# Reshaping a nanobody against a Vibrio phosphatase domain

A helical methionine, with its flexible, oily side chain, marked the binding site on the target, a phosphotyrosine protein phosphatase I domain-containing protein from Vibrio.

Target sequence: MDVTPIKVLFVCVKKGVRAAIAKAIVEQKSNGMIQATCSGFEPGPTPPVIIEELSNVLDVSITSESKTVFQYKKNDEDFDYVVTLCDKVSHEQCHMFIECVDVVCSHVPNRLHWTIPNLANALELTGNERTLFVKKVVEQINLKVMQLLEIVEAKKLKEPASY

Starting nanobody: QVQLVESGGGLVQAGGSLRLSCAASGRTSGILNMGWFRQAPGKEREFVAVVQVSTGRTDYAHSVKGRFTISRDNAKNTVYLQMNSLKPEDTAVYYCAVAAVQRDGWVYFYWGQGTQVTVSS

Folding the sequences together gives this model.
Amino acid sequence: MDVTPIKVLFVCVKKGVRAAIAKAIVEQKSNGMIQATCSGFEPGPTPPVIIEELSNVLDVSITSESKTVFQYKKNDEDFDYVVTLCDKVSHEQCHMFIECVDVVCSHVPNRLHWTIPNLANALELTGNERTLFVKKVVEQINLKVMQLLEIVEAKKLKEPASY
Amino acid sequence: QVQLVESGGGLVQAGGSLRLSCAASGRTSGILNMGWFRQAPGKEREFVAVVQVSTGRTDYAHSVKGRFTISRDNAKNTVYLQMNSLKPEDTAVYYCAVAAVQRDGWVYFYWGQGTQVTVSS
Repeated sequence: MDVTPIKVLFVCVKKGVRAAIAKAIVEQKSNGMIQATCSGFEPGPTPPVIIEELSNVLDVSITSESKTVFQYKKNDEDFDYVVTLCDKVSHEQCHMFIECVDVVCSHVPNRLHWTIPNLANALELTGNERTLFVKKVVEQINLKVMQLLEIVEAKKLKEPASY
Repeated sequence: QVQLVESGGGLVQAGGSLRLSCAASGRTSGILNMGWFRQAPGKEREFVAVVQVSTGRTDYAHSVKGRFTISRDNAKNTVYLQMNSLKPEDTAVYYCAVAAVQRDGWVYFYWGQGTQVTVSS
């Protein structure tokens, strides 16, 4: 296996919870192939109840503190992929968000845009309904991470590097 | 804080044209992009067009591509939407929107009050 990991930046349209879930799943599943970083874009609270539900669904703690995409060094931060996470069916302005990320990260050669529900939608739910909603979002992210792993593997096979 | 004022809406016959304007004021130095959304009665607000301030790059909803043109006045924080070949399904309240970076490093989305566009057949 190549000892140089593929660097991926996950960017939520919000404070970074969905990006942190993606990072956690990638780190569990990539066997060191991917080095993931998470970031946010629009400010907002991270309700503790959602963090607790995530801890019950995942084997790792999810922290809510993240940097914005603008707090990384622009041209000095070297990413192979940038991946946006945004909820196209609800109240997130995905087109404006994606346009901003594409400009800020214009030096990143691979840009992907994922439609992932906003976890804040679970706040109106209780008990099993909330837990099922959170599990569903995590599974959607897991599916996208598995697809990303396939893309990354295919890209490594196409590189002209010897060895 | 960014304030947005739309103008130029009105009643027009199918096949006609309208030009919408949106003037941004207040703390405009952090504006990243400016765009238009619309909301028809009983429907969700939907994307129409966006222009990136730093590059001039534009994007459009599929339903309006080729008919609508977004543009920006370089000297002013004003964005325009030229709407040609209007159809009854373009009837909606049109909202100007801005994404702007503030001092805390986060992006905020700002919205205008909306301007009504009505396309009669």

All structures and binding changes were computed, not measured. Numbering was sequential along each chain, without an antibody scheme. Each mutant was built on the template, the best nanobody so far.

## F to I at position 109

The model suggested that this replacement left affinity far lower. In CDR3, F109 had rested against target F41, E42 and Q93. The mutant had no reliable pose, perhaps because branched isoleucine could not cover that surface like a flat ring.

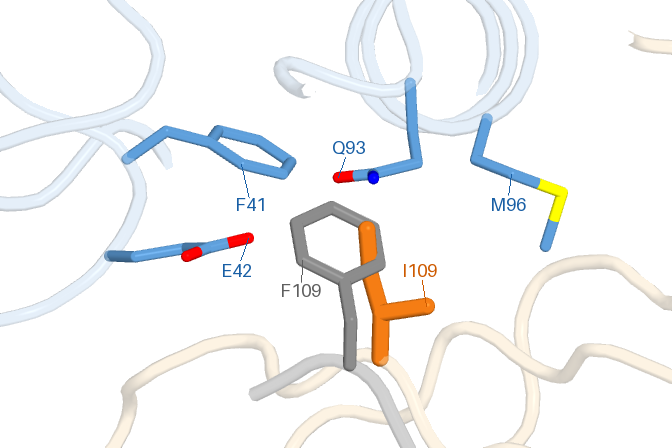
F to I at position 109 (old side chain gray, new orange), near target F41, E42, Q93 and M96 (blue). Throughout, dashed lines are the polar contacts of just the one model drawn; a bond that most other predictions lack is treated as absent in the text.

## A to I at position 97

This replacement was predicted to improve binding. Alanine, at the base of CDR3, had touched only target M96. Isoleucine also reached target Q93, and binder V50 gained contact with M96. The larger hydrophobic side chain plausibly filled spare room beside the methionine. The mutant became the template.

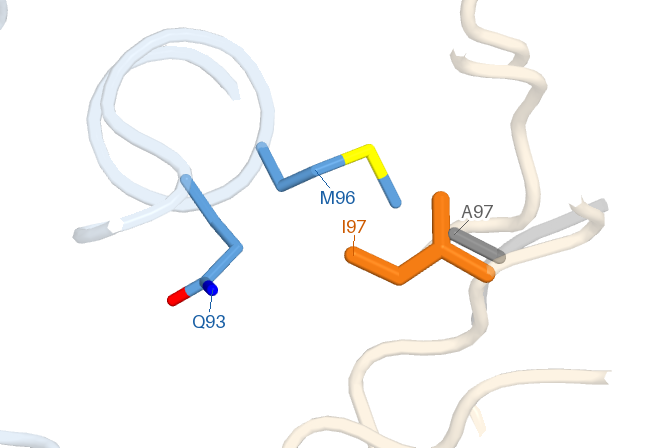
A to I at position 97, near target Q93 and M96.

## V to Y at position 107, Y to W at 108, F to M at 109

In this CDR3 mutant, predicted binding was greatly diminished. Binder V107 had paired its backbone with target F41 and touched F70, Y108 had lain on target P43, and F109 had spanned target F41, E42, Q93 and M96. No dependable pose emerged, and the three effects could not be separated.

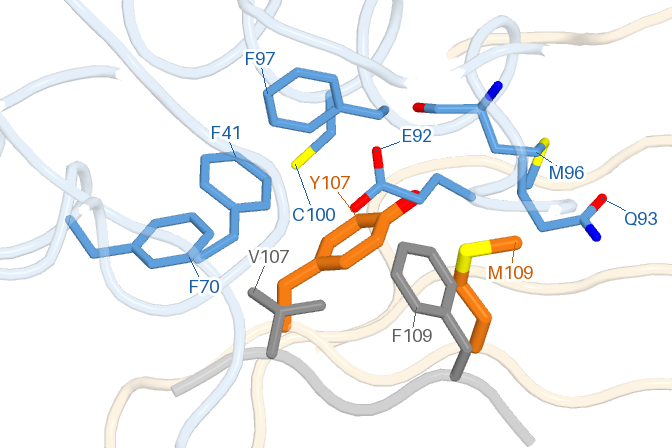
V to Y at position 107 and F to M at 109, near target F41, F70, Q93 and M96.

## G to S at position 105, V to L at 107, F to L at 109

There was reason to expect much weaker binding from this combination. Binder G105 and V107 had made backbone hydrogen bonds to target T68 and F41, respectively. The mutant could not be placed with confidence, possibly because those bonds were disturbed or the ring at 109 was gone.

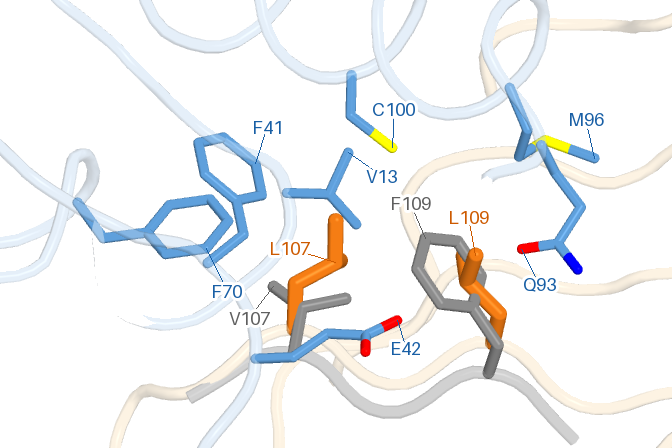
V to L at position 107 and F to L at 109, near target F41, F70 and M96.

## V to L at position 101

The model suggested higher affinity with this CDR3 replacement. Both residues touched only target F70, so the contacts alone did not explain the gain, though longer leucine may have fitted the ring more snugly. L101 was carried forward.

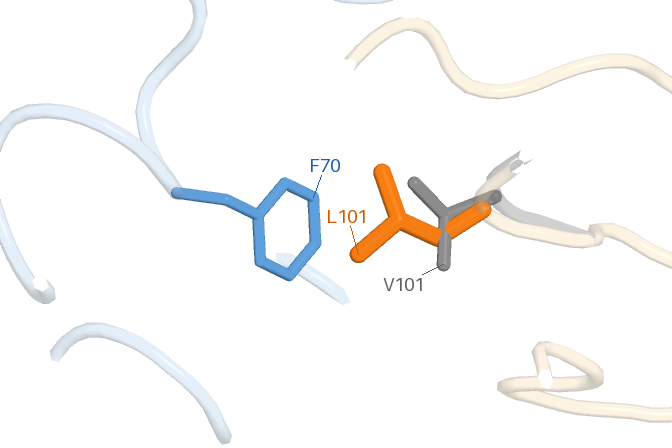
V to L at position 101, beside target F70.

## Q to H at position 52, G to W at 105, Y to I at 108

Together these replacements were predicted to improve binding. W105 kept the backbone hydrogen bond to target T68 and added contacts with target F70, Q71 and K74, whose ring and long side chains offered surfaces suited to a broad indole. H52, in CDR2, still touched target E99 and V103, and I108 still touched target P43.

Target E99 gained a hydrogen bond from binder N33 and contact with V50, while losing both its salt bridge to binder R57 and its closeness to the like-charged D59. No single replacement could be credited, and all three entered the template.

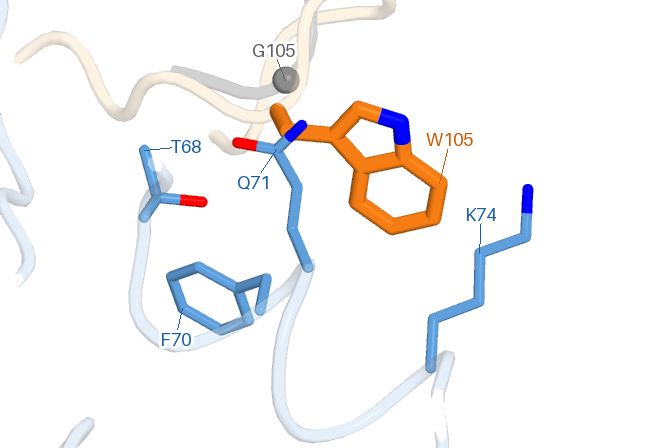
G to W at position 105, near target T68, F70, Q71 and K74.

## F to L at position 109

Modelled binding was sharply diminished in this mutant. Phenylalanine had bridged target F41, E42, Q93 and M96, whereas leucine yielded no trustworthy pose. As with isoleucine, hydrophobicity without the ring seemed insufficient.

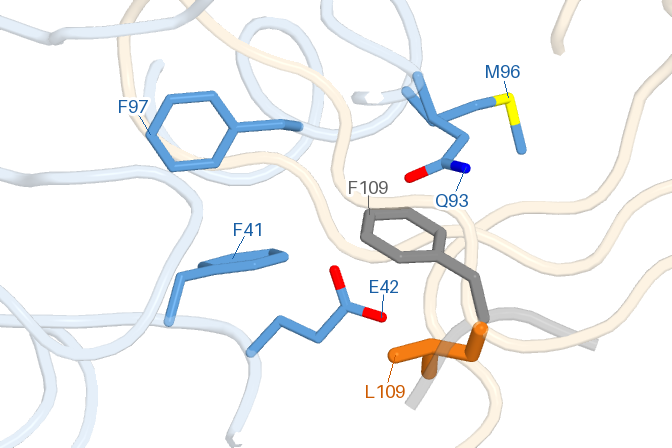
F to L at position 109, overlaid on the template's pose near target F41, E42, Q93 and M96.

## N to H at position 33, R to Y at 57, I to Y at 97

There was reason to expect that these replacements made binding far weaker. In CDR1, N33 had hydrogen-bonded to target E99 and the M96 backbone. I97 had sat against target Q93 and M96, while R57, in CDR2, only grazed the target. Crowding around M96 was conceivable, but there was no secure pose to check.

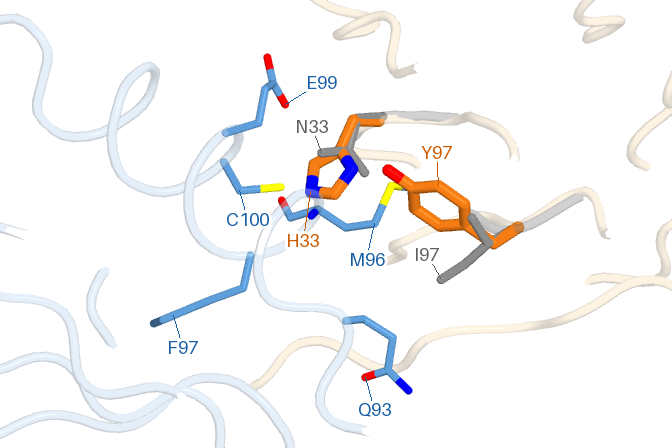
N to H at position 33 and I to Y at 97, overlaid on the template's pose near target Q93, M96 and E99.

## N to L at position 33

The model suggested that this replacement left affinity much lower, with no settled pose. Leucine resembles asparagine in size, but its side chain cannot form hydrogen bonds. The loss therefore pointed to the polar links with target M96 and E99.

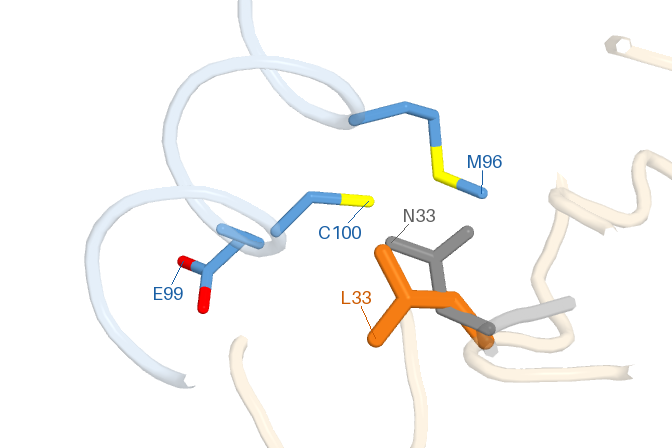
N to L at position 33, near target M96, E99 and C100.

## H to Q at position 52, I to A at 97, F to Y at 109

This combination was expected to impair binding severely. It reversed two accepted replacements, one facing target E99 and V103, the other Q93 and M96, and added a hydroxyl to the ring at 109. No reliable pose remained, and tyrosine's own effect stayed unknown.

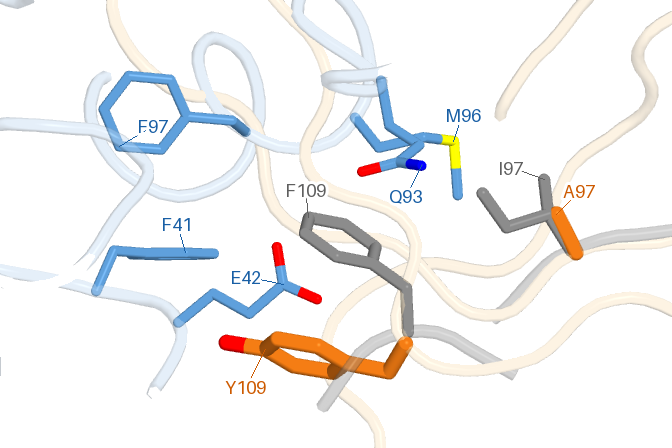
I to A at position 97 and F to Y at 109, overlaid on the template's pose near target F41, Q93 and M96.

## N to R at position 33, I to F at 108, F to I at 109

Predicted binding was greatly diminished here, and the pose was uncertain. The mutant gave up N33's amide and F109's ring, each already costly to lose alone. That masked any effect of F108 at the contact with target P43.

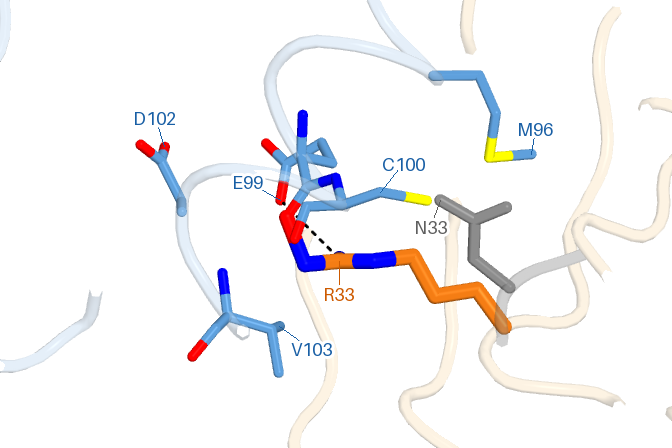
N to R at position 33, near target M96, E99 and D102.

## I to A at position 97

There was reason to expect far weaker binding from this reversal, which gave no convincing pose. Alanine presumably reopened space beside target Q93 and M96. The starting nanobody had docked with A97, so the dependence on isoleucine may have grown as other positions changed.

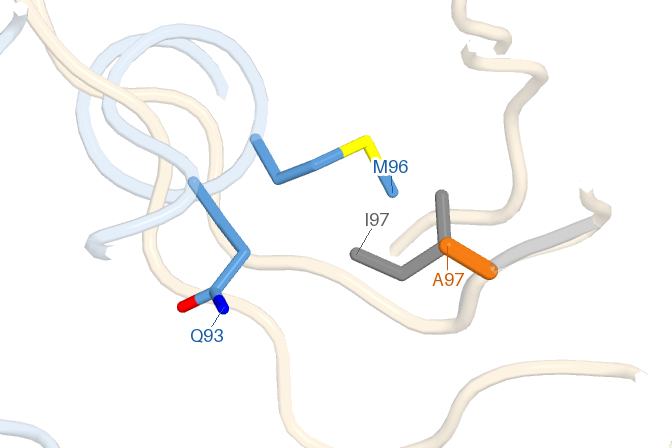
I to A at position 97, overlaid on the template's pose near target Q93 and M96.

## G to R at position 35, I to T at 97, F to L at 109

The model suggested much lower affinity and found no clear pose. All three positions had bordered target M96, though G35, in CDR1, only brushed it. Charged arginine and polar threonine may have suited the methionine poorly, but L109 alone had already caused a large predicted loss.

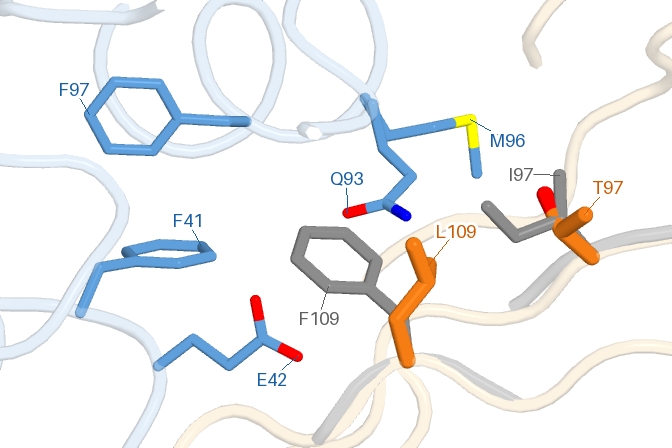
I to T at position 97 and F to L at 109, overlaid on the template's pose near target F41, Q93 and M96.

## L to Q at position 32, R to Q at 57, A to V at 99

These replacements were predicted to impair binding greatly. In CDR1, L32 had leaned on target F70 and C100, while binder R57 and A99 made only glancing contacts. A polar amide on that hydrophobic patch, or added bulk near target M96, might have explained the lack of a credible pose.

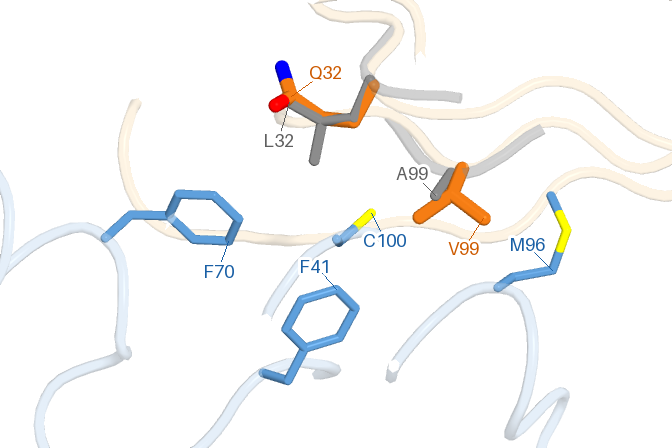
L to Q at position 32 and A to V at 99, overlaid on the template's pose near target F70, M96 and C100.

## L to V at position 32

In this mutant, computed binding was roughly preserved. The shorter valine kept target C100 but lost F70, while binder H52 gained a hydrogen bond to target E99, perhaps offsetting the loss. The template kept L32.

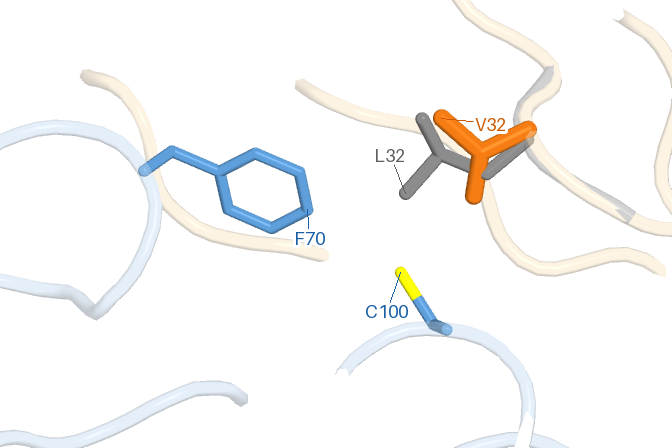
L to V at position 32, near target F70 and C100.

## The resulting nanobody

The best design carried A to I at position 97, V to L at 101, Q to H at 52, G to W at 105 and Y to I at 108. Its predicted binding was far better than the starting nanobody's, with a confidently modelled interface.

Final sequence: QVQLVESGGGLVQAGGSLRLSCAASGRTSGILNMGWFRQAPGKEREFVAVVHVSTGRTDYAHSVKGRFTISRDNAKNTVYLQMNSLKPEDTAVYYCIVAALQRDWWVIFYWGQGTQVTVSS

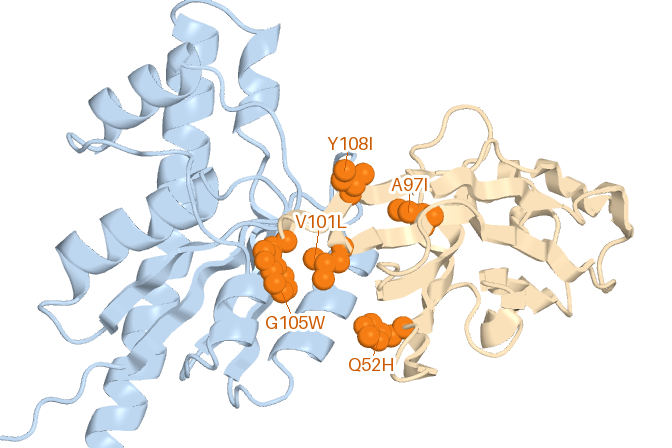
The final complex, with the target pale blue, the binder pale orange and the replaced side chains as orange spheres.

## What the target wanted

The predictions favored hydrophobic cover around target M96: phenylalanine at binder position 109 and isoleucine at 97, alongside F37 and V50. Next to these, they favored asparagine at 33, hydrogen-bonded to the target's M96 backbone and E99.

Around target F70 and C100, they favored leucine at 101 and accepted leucine or valine at 32. Binder W105, H52 and I108 were supported only as a set. The CDR3 backbone bonds to target T68 and F41 persisted in the best design, as did binder W106's broad contact with the target's loops, although W106 was never varied.

The predictions argued against aliphatic residues at 109, alanine at 97 and leucine at 33. Larger residues at 107 and glutamine at 32 appeared only in poorly performing combinations, so the case against them was weaker.